User: The target is a helix-turn-helix domain-containing protein from the Patescibacteria group.

Target sequence: MPDKKNLNLDNLPDLLTVREVAEILRVSPLTIKRWGKRGKLPAIRINSRGDRRYKKEAVLWMLGIQPKDQI

Starting nanobody, numbered sequentially along the chain: QVQLVEYGGGSVQAGGYLRLSCVASGSTSGIVFTGWYRQAPGKERELVASINRRGRINYADSVKGRFTISRDNAKNTVYLQMNSLKPEDTAVYYCAAIEYRGTFKYYWGQGTQVTVSS

The predicted pose of the binder on its target:
């Protein structure tokens, strides 16, 4: 039996967590945070604790996915 | 489905160079992102360089300025030019591609060994 789980990304939310972005790009969460600090993938802070969110459109843009590809 | 095959690995002395090729075959029209990852013994796999379908390029800090990713769409090939190689670049290098057709699919090559001796 395969142990590997495929990420279910059929209905991505508008805002993604660090973990979700890391799974999509197959990189570590630390890489995602580093990209945010460097402006490669800007983070949105959603509360006073500084929790990070990432716009789905920015992540898809990094991947080269256009709106027409999402059907 | 997509198959990826890496070429160009080998042994070189520090300060040398190598050029890796990742050749894609099969139904490649859905590929939106191609990346080079590497894994050294006992270490986690890391993304070294990537290029997306629109031409946006990213590099890991450890290789920036020394490695260059490029693409030849006519040959379905993505290249990694590795200059100024260091012993810490020693690893198995993997080509990976992300396909998106409403869901994500991931494809990996078999890997090619790069060994840099001091």

All structures and binding effects here are computed, not measured.

Is the variant with Y to R at position 59 and Y to N at position 106 predicted to be a stronger binder?

Reply: No, it's predicted to be far weaker. In the parent sequence, Y59 in CDR2 hydrogen-bonds through its backbone to target K40. Y106 in CDR3 lies against target I24 and R26 and bonds to the I24 backbone. The variant has no reliable pose, but asparagine probably cannot replace the ring's broad surface.

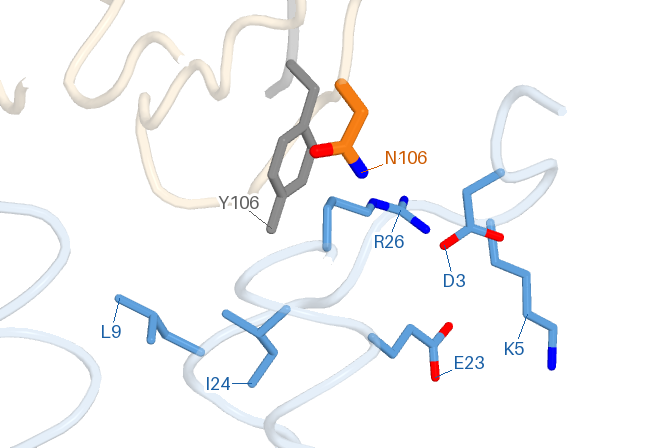
Y to N at position 106 near target I24 and R26, with the old side chain gray, the new one orange and target residues blue. These views use one predicted model apiece and draw its polar contacts as dashes; the text counts only contacts that most of the models share.

User: Are F to Y at position 104 and Y to L at position 106 predicted to strengthen or weaken binding?

Reply: Predicted to weaken it. F104 in CDR3 sits among target L9, I24, L63 and I65. A hydroxyl may be unwelcome in that hydrophobic patch, and leucine at 106 has no side-chain hydrogen bond to offer, though the new pose is too uncertain to confirm either.

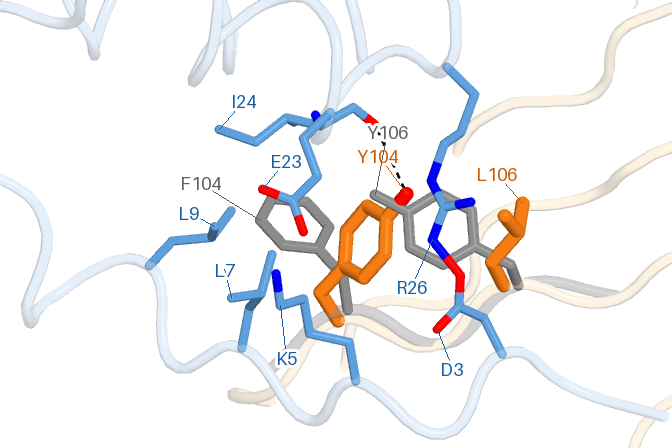
F to Y at position 104 and Y to L at position 106, with target L9, I24 and R26.

User: Do Y to H at position 100 and Y to W at position 106 impair predicted binding?

Reply: Yes, predicted binding is impaired. H100 in CDR3 keeps tyrosine's contact with target I65 and adds L9. W106 rests on target L25 and R26 but loses the packing and hydrogen bond at I24. That loss may matter, although neither mutation is tested alone.

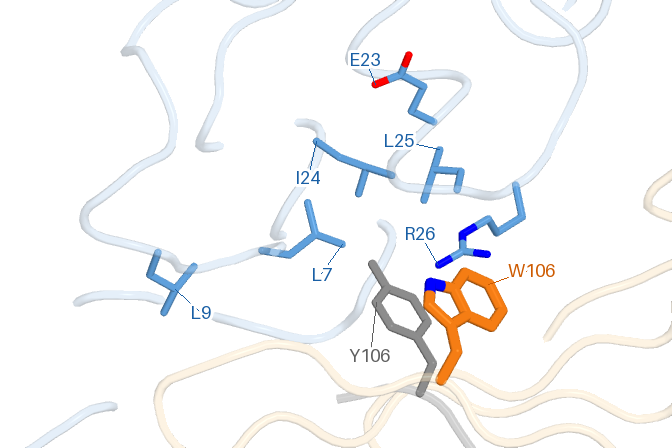
Y to W at position 106, with target I24, L25 and R26.

User: Say whether F to Y at position 33 with F to I at position 104 raises predicted binding.

Reply: It doesn't; predicted binding is flat. Y33 in CDR1 still leans on target L63. I104 keeps only L9 of the hydrophobic patch but gains a backbone hydrogen bond with target L7. Binder K105 reaches target N6, while contacts with target K40 and R38 disappear, so gains and losses may cancel.

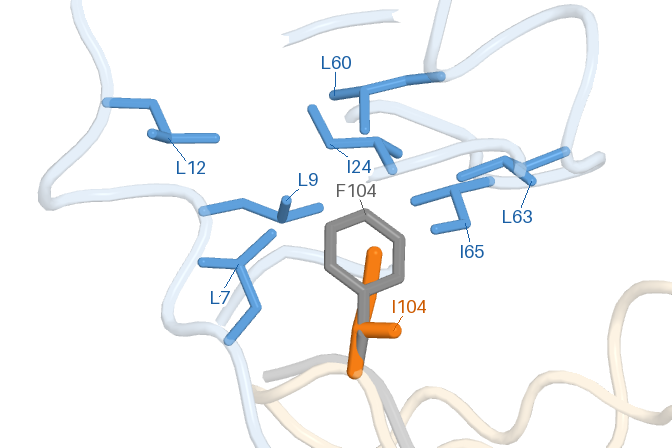
F to I at position 104, with target L7, L9 and I24.

User: Would the variant with R to K at position 53 and Y to L at position 106 be preferred over the parent sequence?

Reply: No, the parent is predicted to bind far better. R53 in CDR2 bonds to the target's G64 backbone and forms a salt bridge with D69. Lysine keeps the charge but has less reach, and the ring at 106 is gone again. No dependable pose emerges.

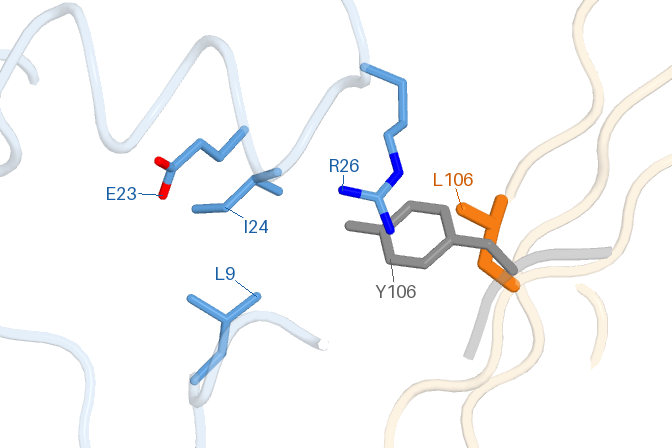
Y to L at position 106, overlaid on the parent's pose near target I24 and R26.

User: Do Y to H at position 59 and Y to T at position 100 make a stronger binder?

Reply: No, it's predicted to bind about as well. H59 lets go of target K40, while T100 still touches I65, suggesting that this contact needs no ring. Binder F104 gains target L12 and Y106 bonds to the E23 backbone, but R53 loses its bond to G64.

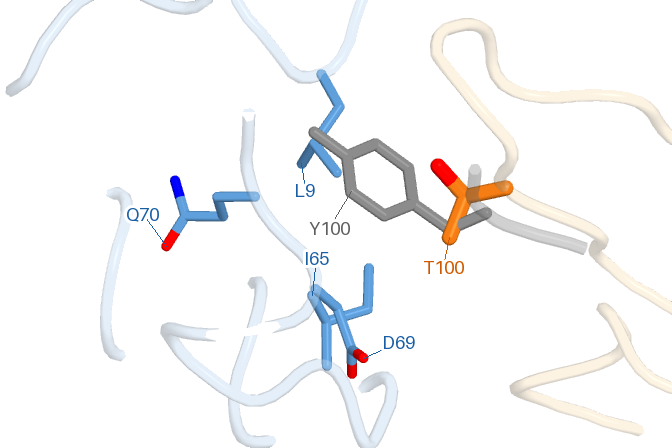
Y to T at position 100, with target L9 and I65.

User: Are V to E at position 32, N to M at position 52 and Y to D at position 59 predicted to strengthen or weaken binding?

Reply: Predicted to weaken it, with no trustworthy pose. V32 in CDR1 touches target L63 and I65, probably poor company for a charge. N52 in CDR2 bonds to the backbone of target W61 and M62, which methionine's side chain cannot reproduce.

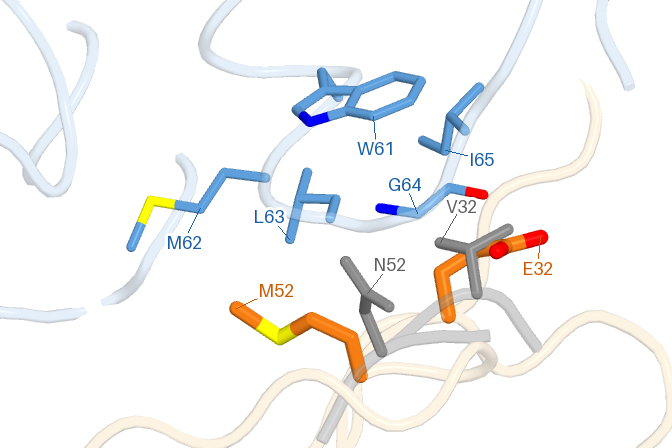
V to E at position 32 and N to M at position 52, with target W61, M62, L63 and I65.

User: Do N to L at position 58 and Y to N at position 106 impair binding?

Reply: Yes, predicted binding is impaired, and the pose is unresolved. N58 in CDR2 only grazes target K40 and M62, so losing the Y106 ring and its contacts is the likelier cause.

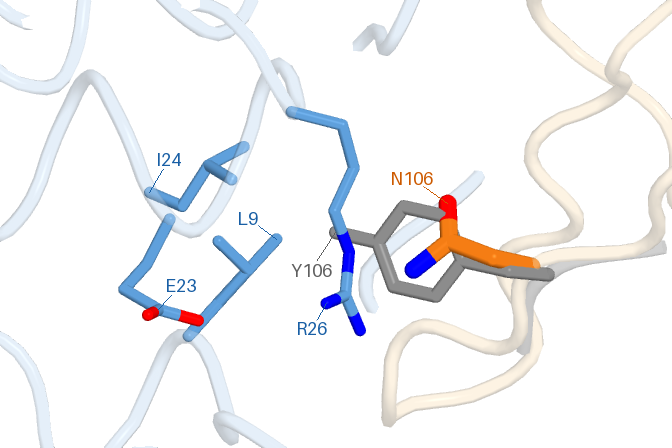
Y to N at position 106, with target I24 and R26.

User: Say whether F to L at position 33 with R to K at position 53 raises binding.

Reply: It doesn't; it lowers predicted binding. L33 keeps target L63, but K53 loses the G64 hydrogen bond and D69 salt bridge, suggesting that charge alone cannot replace arginine. New contacts with target W35 and the R26 backbone come with losses at K40 and R38.

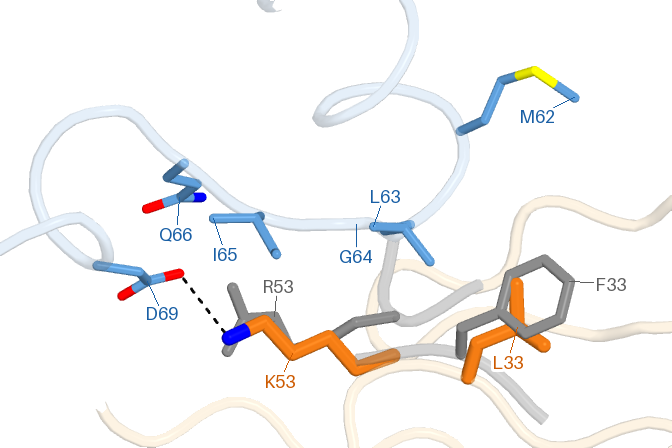
F to L at position 33 and R to K at position 53, with target L63, G64 and D69.

User: Would G to D at position 102 with F to H at position 104 be preferred over the parent sequence?

Reply: No, the parent is predicted to bind better. G102 in CDR3 just brushes target L9, and F104 covers the hydrophobic patch. The variant cannot be placed with confidence, but both mutations plausibly put too much polarity beside those side chains.

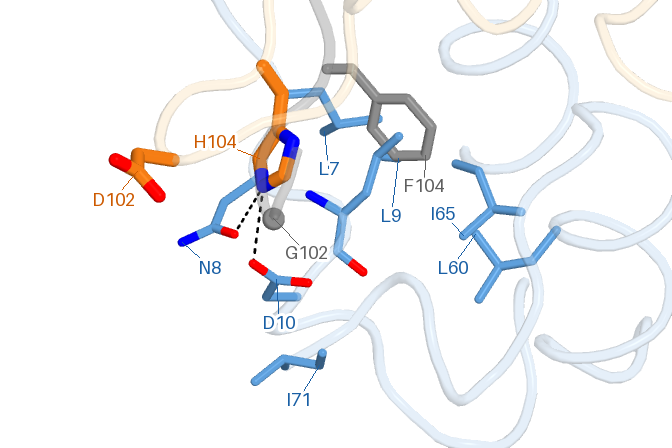
G to D at position 102 and F to H at position 104, with target L7, L9 and I65.

User: Is the variant with N to D at position 52, Y to H at position 100 and Y to L at position 106 a stronger binder?

Reply: No, it's predicted to be far weaker, and its pose is uncertain. Aspartate lacks the amide donor that N52 can offer the target backbone at W61 and M62. Removing the ring at 106 may compound that, while the part H100 plays is unclear.

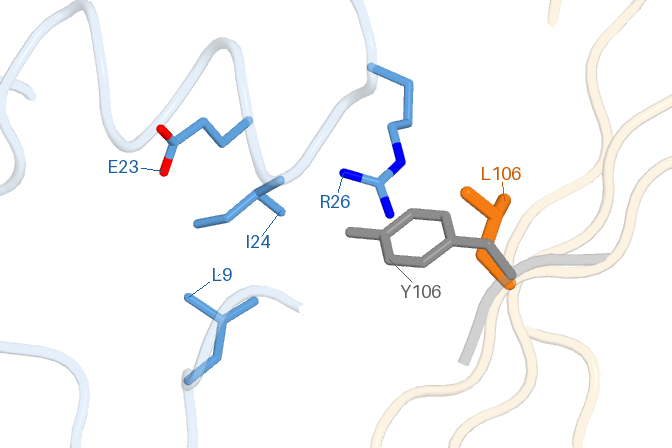
Y to L at position 106, overlaid on the parent's pose near target I24 and R26.

User: Are V to T at position 32 and R to Y at position 54 predicted to strengthen or weaken binding?

Reply: Predicted to strengthen it, so this becomes the parent sequence. Threonine, about valine's size, keeps target I65 and adds a hydrogen bond to the L63 backbone. Y54 in CDR2 extends arginine's contact with target G64 to Q66. Framework E44 also meets target S28, and R45 bonds to the R26 backbone. Either mutation may contribute.

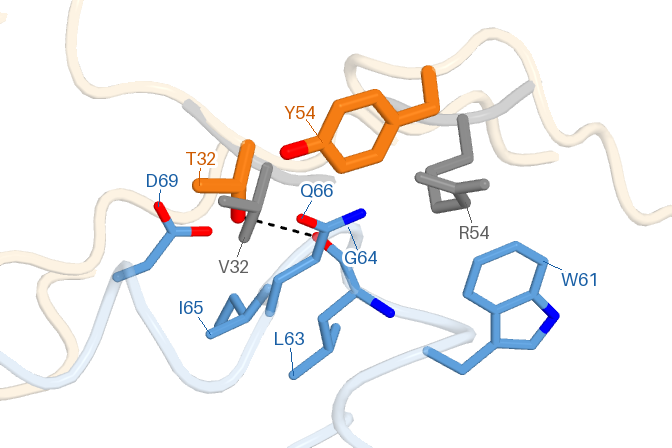
V to T at position 32 and R to Y at position 54, with target L63, G64, I65 and Q66.

User: Do F to Y at position 33 and R to N at position 56 impair binding?

Reply: Yes, predicted binding is impaired. Y33 keeps target L63, but the short N56 in CDR2 hardly reaches target W61, where arginine rested. Binder Y54 picks up W61, yet the new E44 and R45 contacts vanish. Y33 appeared earlier in a neutral variant, which points tentatively to position 56.

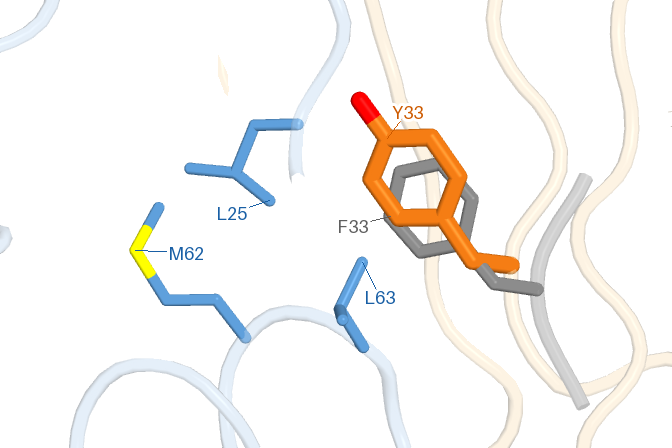
F to Y at position 33, with target M62 and L63.

User: Say whether I to V at position 98 with F to M at position 104 raises binding.

Reply: It does, by prediction, and this becomes the parent sequence. Position 98 in CDR3 only skims the target either way. F104 had a backbone bond with target L7 and touched L7, I24, L63 and I65, whereas M104 touches L9 and I24. Binder T32, F33 and Y54 gain target G64, M62 and W61 respectively, while N52 loses M62 and Y106 loses its packing on I24. Flexible methionine may let the loops settle, but the contacts don't clearly explain the gain.

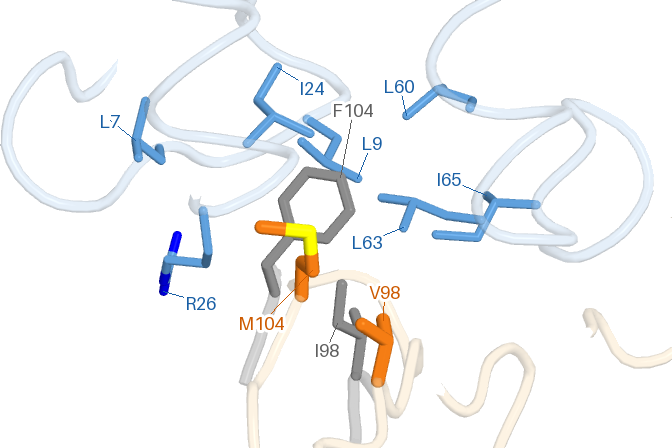
I to V at position 98 and F to M at position 104, with target L7, L9, I24 and L63.

User: Would T to D at position 32 with R to M at position 53 be preferred over the parent sequence?

Reply: No, the parent is predicted to bind far better, and the variant finds no convincing pose. Aspartate cannot donate threonine's hydrogen bond to the target's L63 backbone, and methionine cannot replace arginine's polar links to G64 and D69.

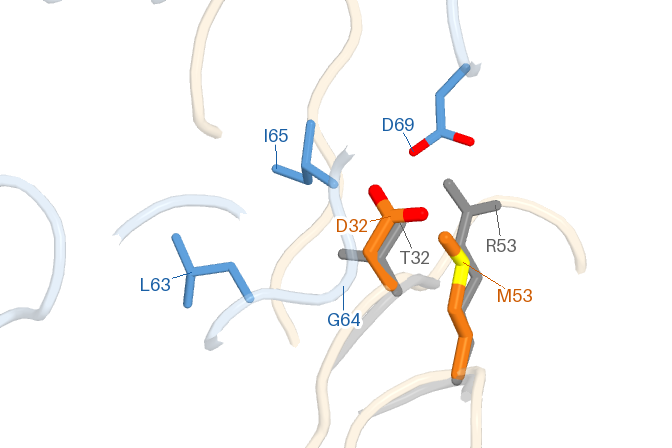
T to D at position 32 and R to M at position 53, overlaid on the parent's pose near target L63, G64 and D69.

User: Do T to I at position 103, K to T at position 105 and Y to W at position 106 make a stronger binder?

Reply: Yes, it's predicted to be stronger, and all three carry forward. I103 rests on target N6 and N8, where threonine only brushed N8. T105 bonds to N6, where lysine had no stable partner. W106 keeps R26 and the I24 bond, adds L25 and L63, and pairs its backbone with target K5. Tryptophan appeared earlier in a weaker variant, so its value may depend on its neighbors.

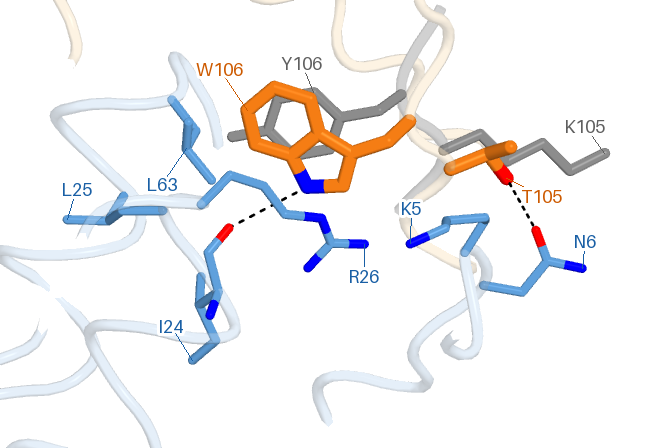
K to T at position 105 and Y to W at position 106, with target K5, N6, I24 and R26.

User: Are T to S at position 32, N to L at position 58 and Y to D at position 100 predicted to strengthen or weaken binding?

Reply: Predicted to weaken it. S32 keeps the bond to target L63 but, lacking a methyl, loses I65. D100 keeps target I65 but loses L9, and L58 stays peripheral. Binder R56 also leaves target W61. Reduced hydrophobic cover may outweigh new contacts with target M62 and L7.

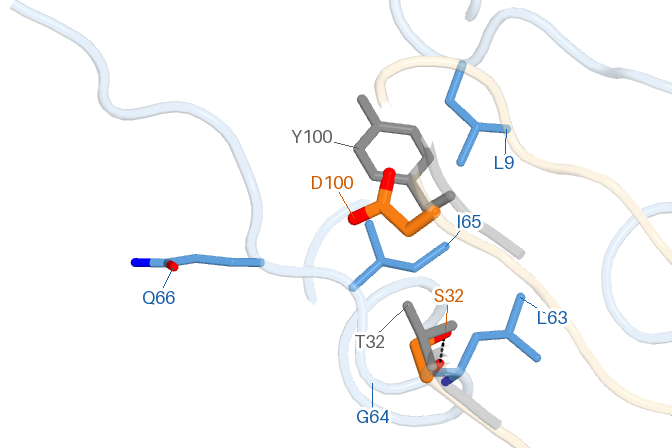
T to S at position 32 and Y to D at position 100, with target L9, L63 and I65.

User: Do F to G at position 33 and Y to A at position 59 impair binding?

Reply: Yes, predicted binding is impaired. A59 keeps the backbone bond to target K40, but G33 has no side chain to cover target L63. That gap is the likelier cost, even though binder V98 now meets L63.

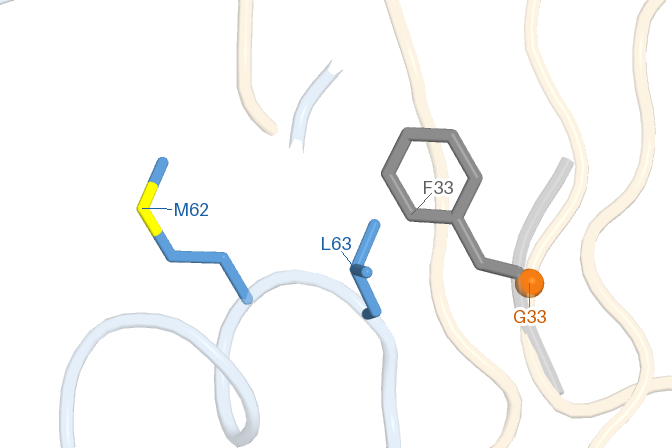
F to G at position 33, with target M62 and L63.

User: Which design is best overall, and what does this target want from a binder?

Reply: The best combines T32, Y54, V98, I103, M104, T105 and W106. It is predicted to bind far better than the start, with moderate confidence in its interface.

Final sequence: QVQLVEYGGGSVQAGGYLRLSCVASGSTSGITFTGWYRQAPGKERELVASINRYGRINYADSVKGRFTISRDNAKNTVYLQMNSLKPEDTAVYYCAAVEYRGIMTWYWGQGTQVTVSS

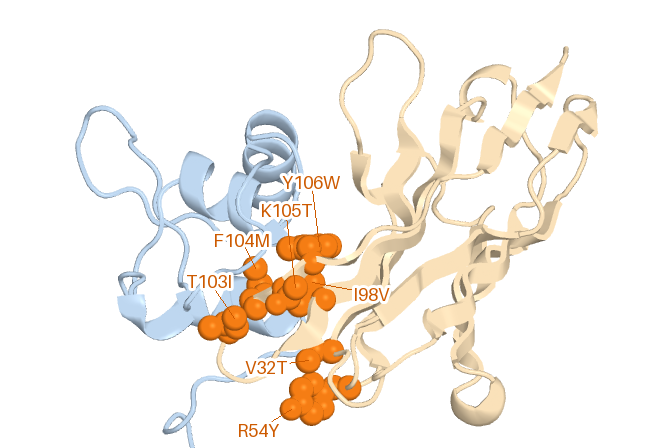
The final complex, with the target pale blue, the binder pale orange and side chains that differ from the start as orange spheres.

The predictions favor hydrophobic cover over target L9, I24, L63 and I65, edged by hydrogen bonds to the target backbone. In CDR3, that means a nonpolar residue such as methionine at 104 and an aromatic ring at 106, with I103 and T105 engaging target N6 and N8. In CDR1 and CDR2, they favor threonine at 32, an aromatic at 33, N52 and R53 as hydrogen-bond donors, and Y54 and R56 against target W61. Framework Y37, L47 and D61 add contacts with target R26, W35 and R38.

They disfavor variants with asparagine or leucine at 106, tyrosine or histidine at 104, acidic residues at 32, glycine at 33, or replacements for N52 or R53. Every variant combines mutations, so these preferences for single positions remain inferences.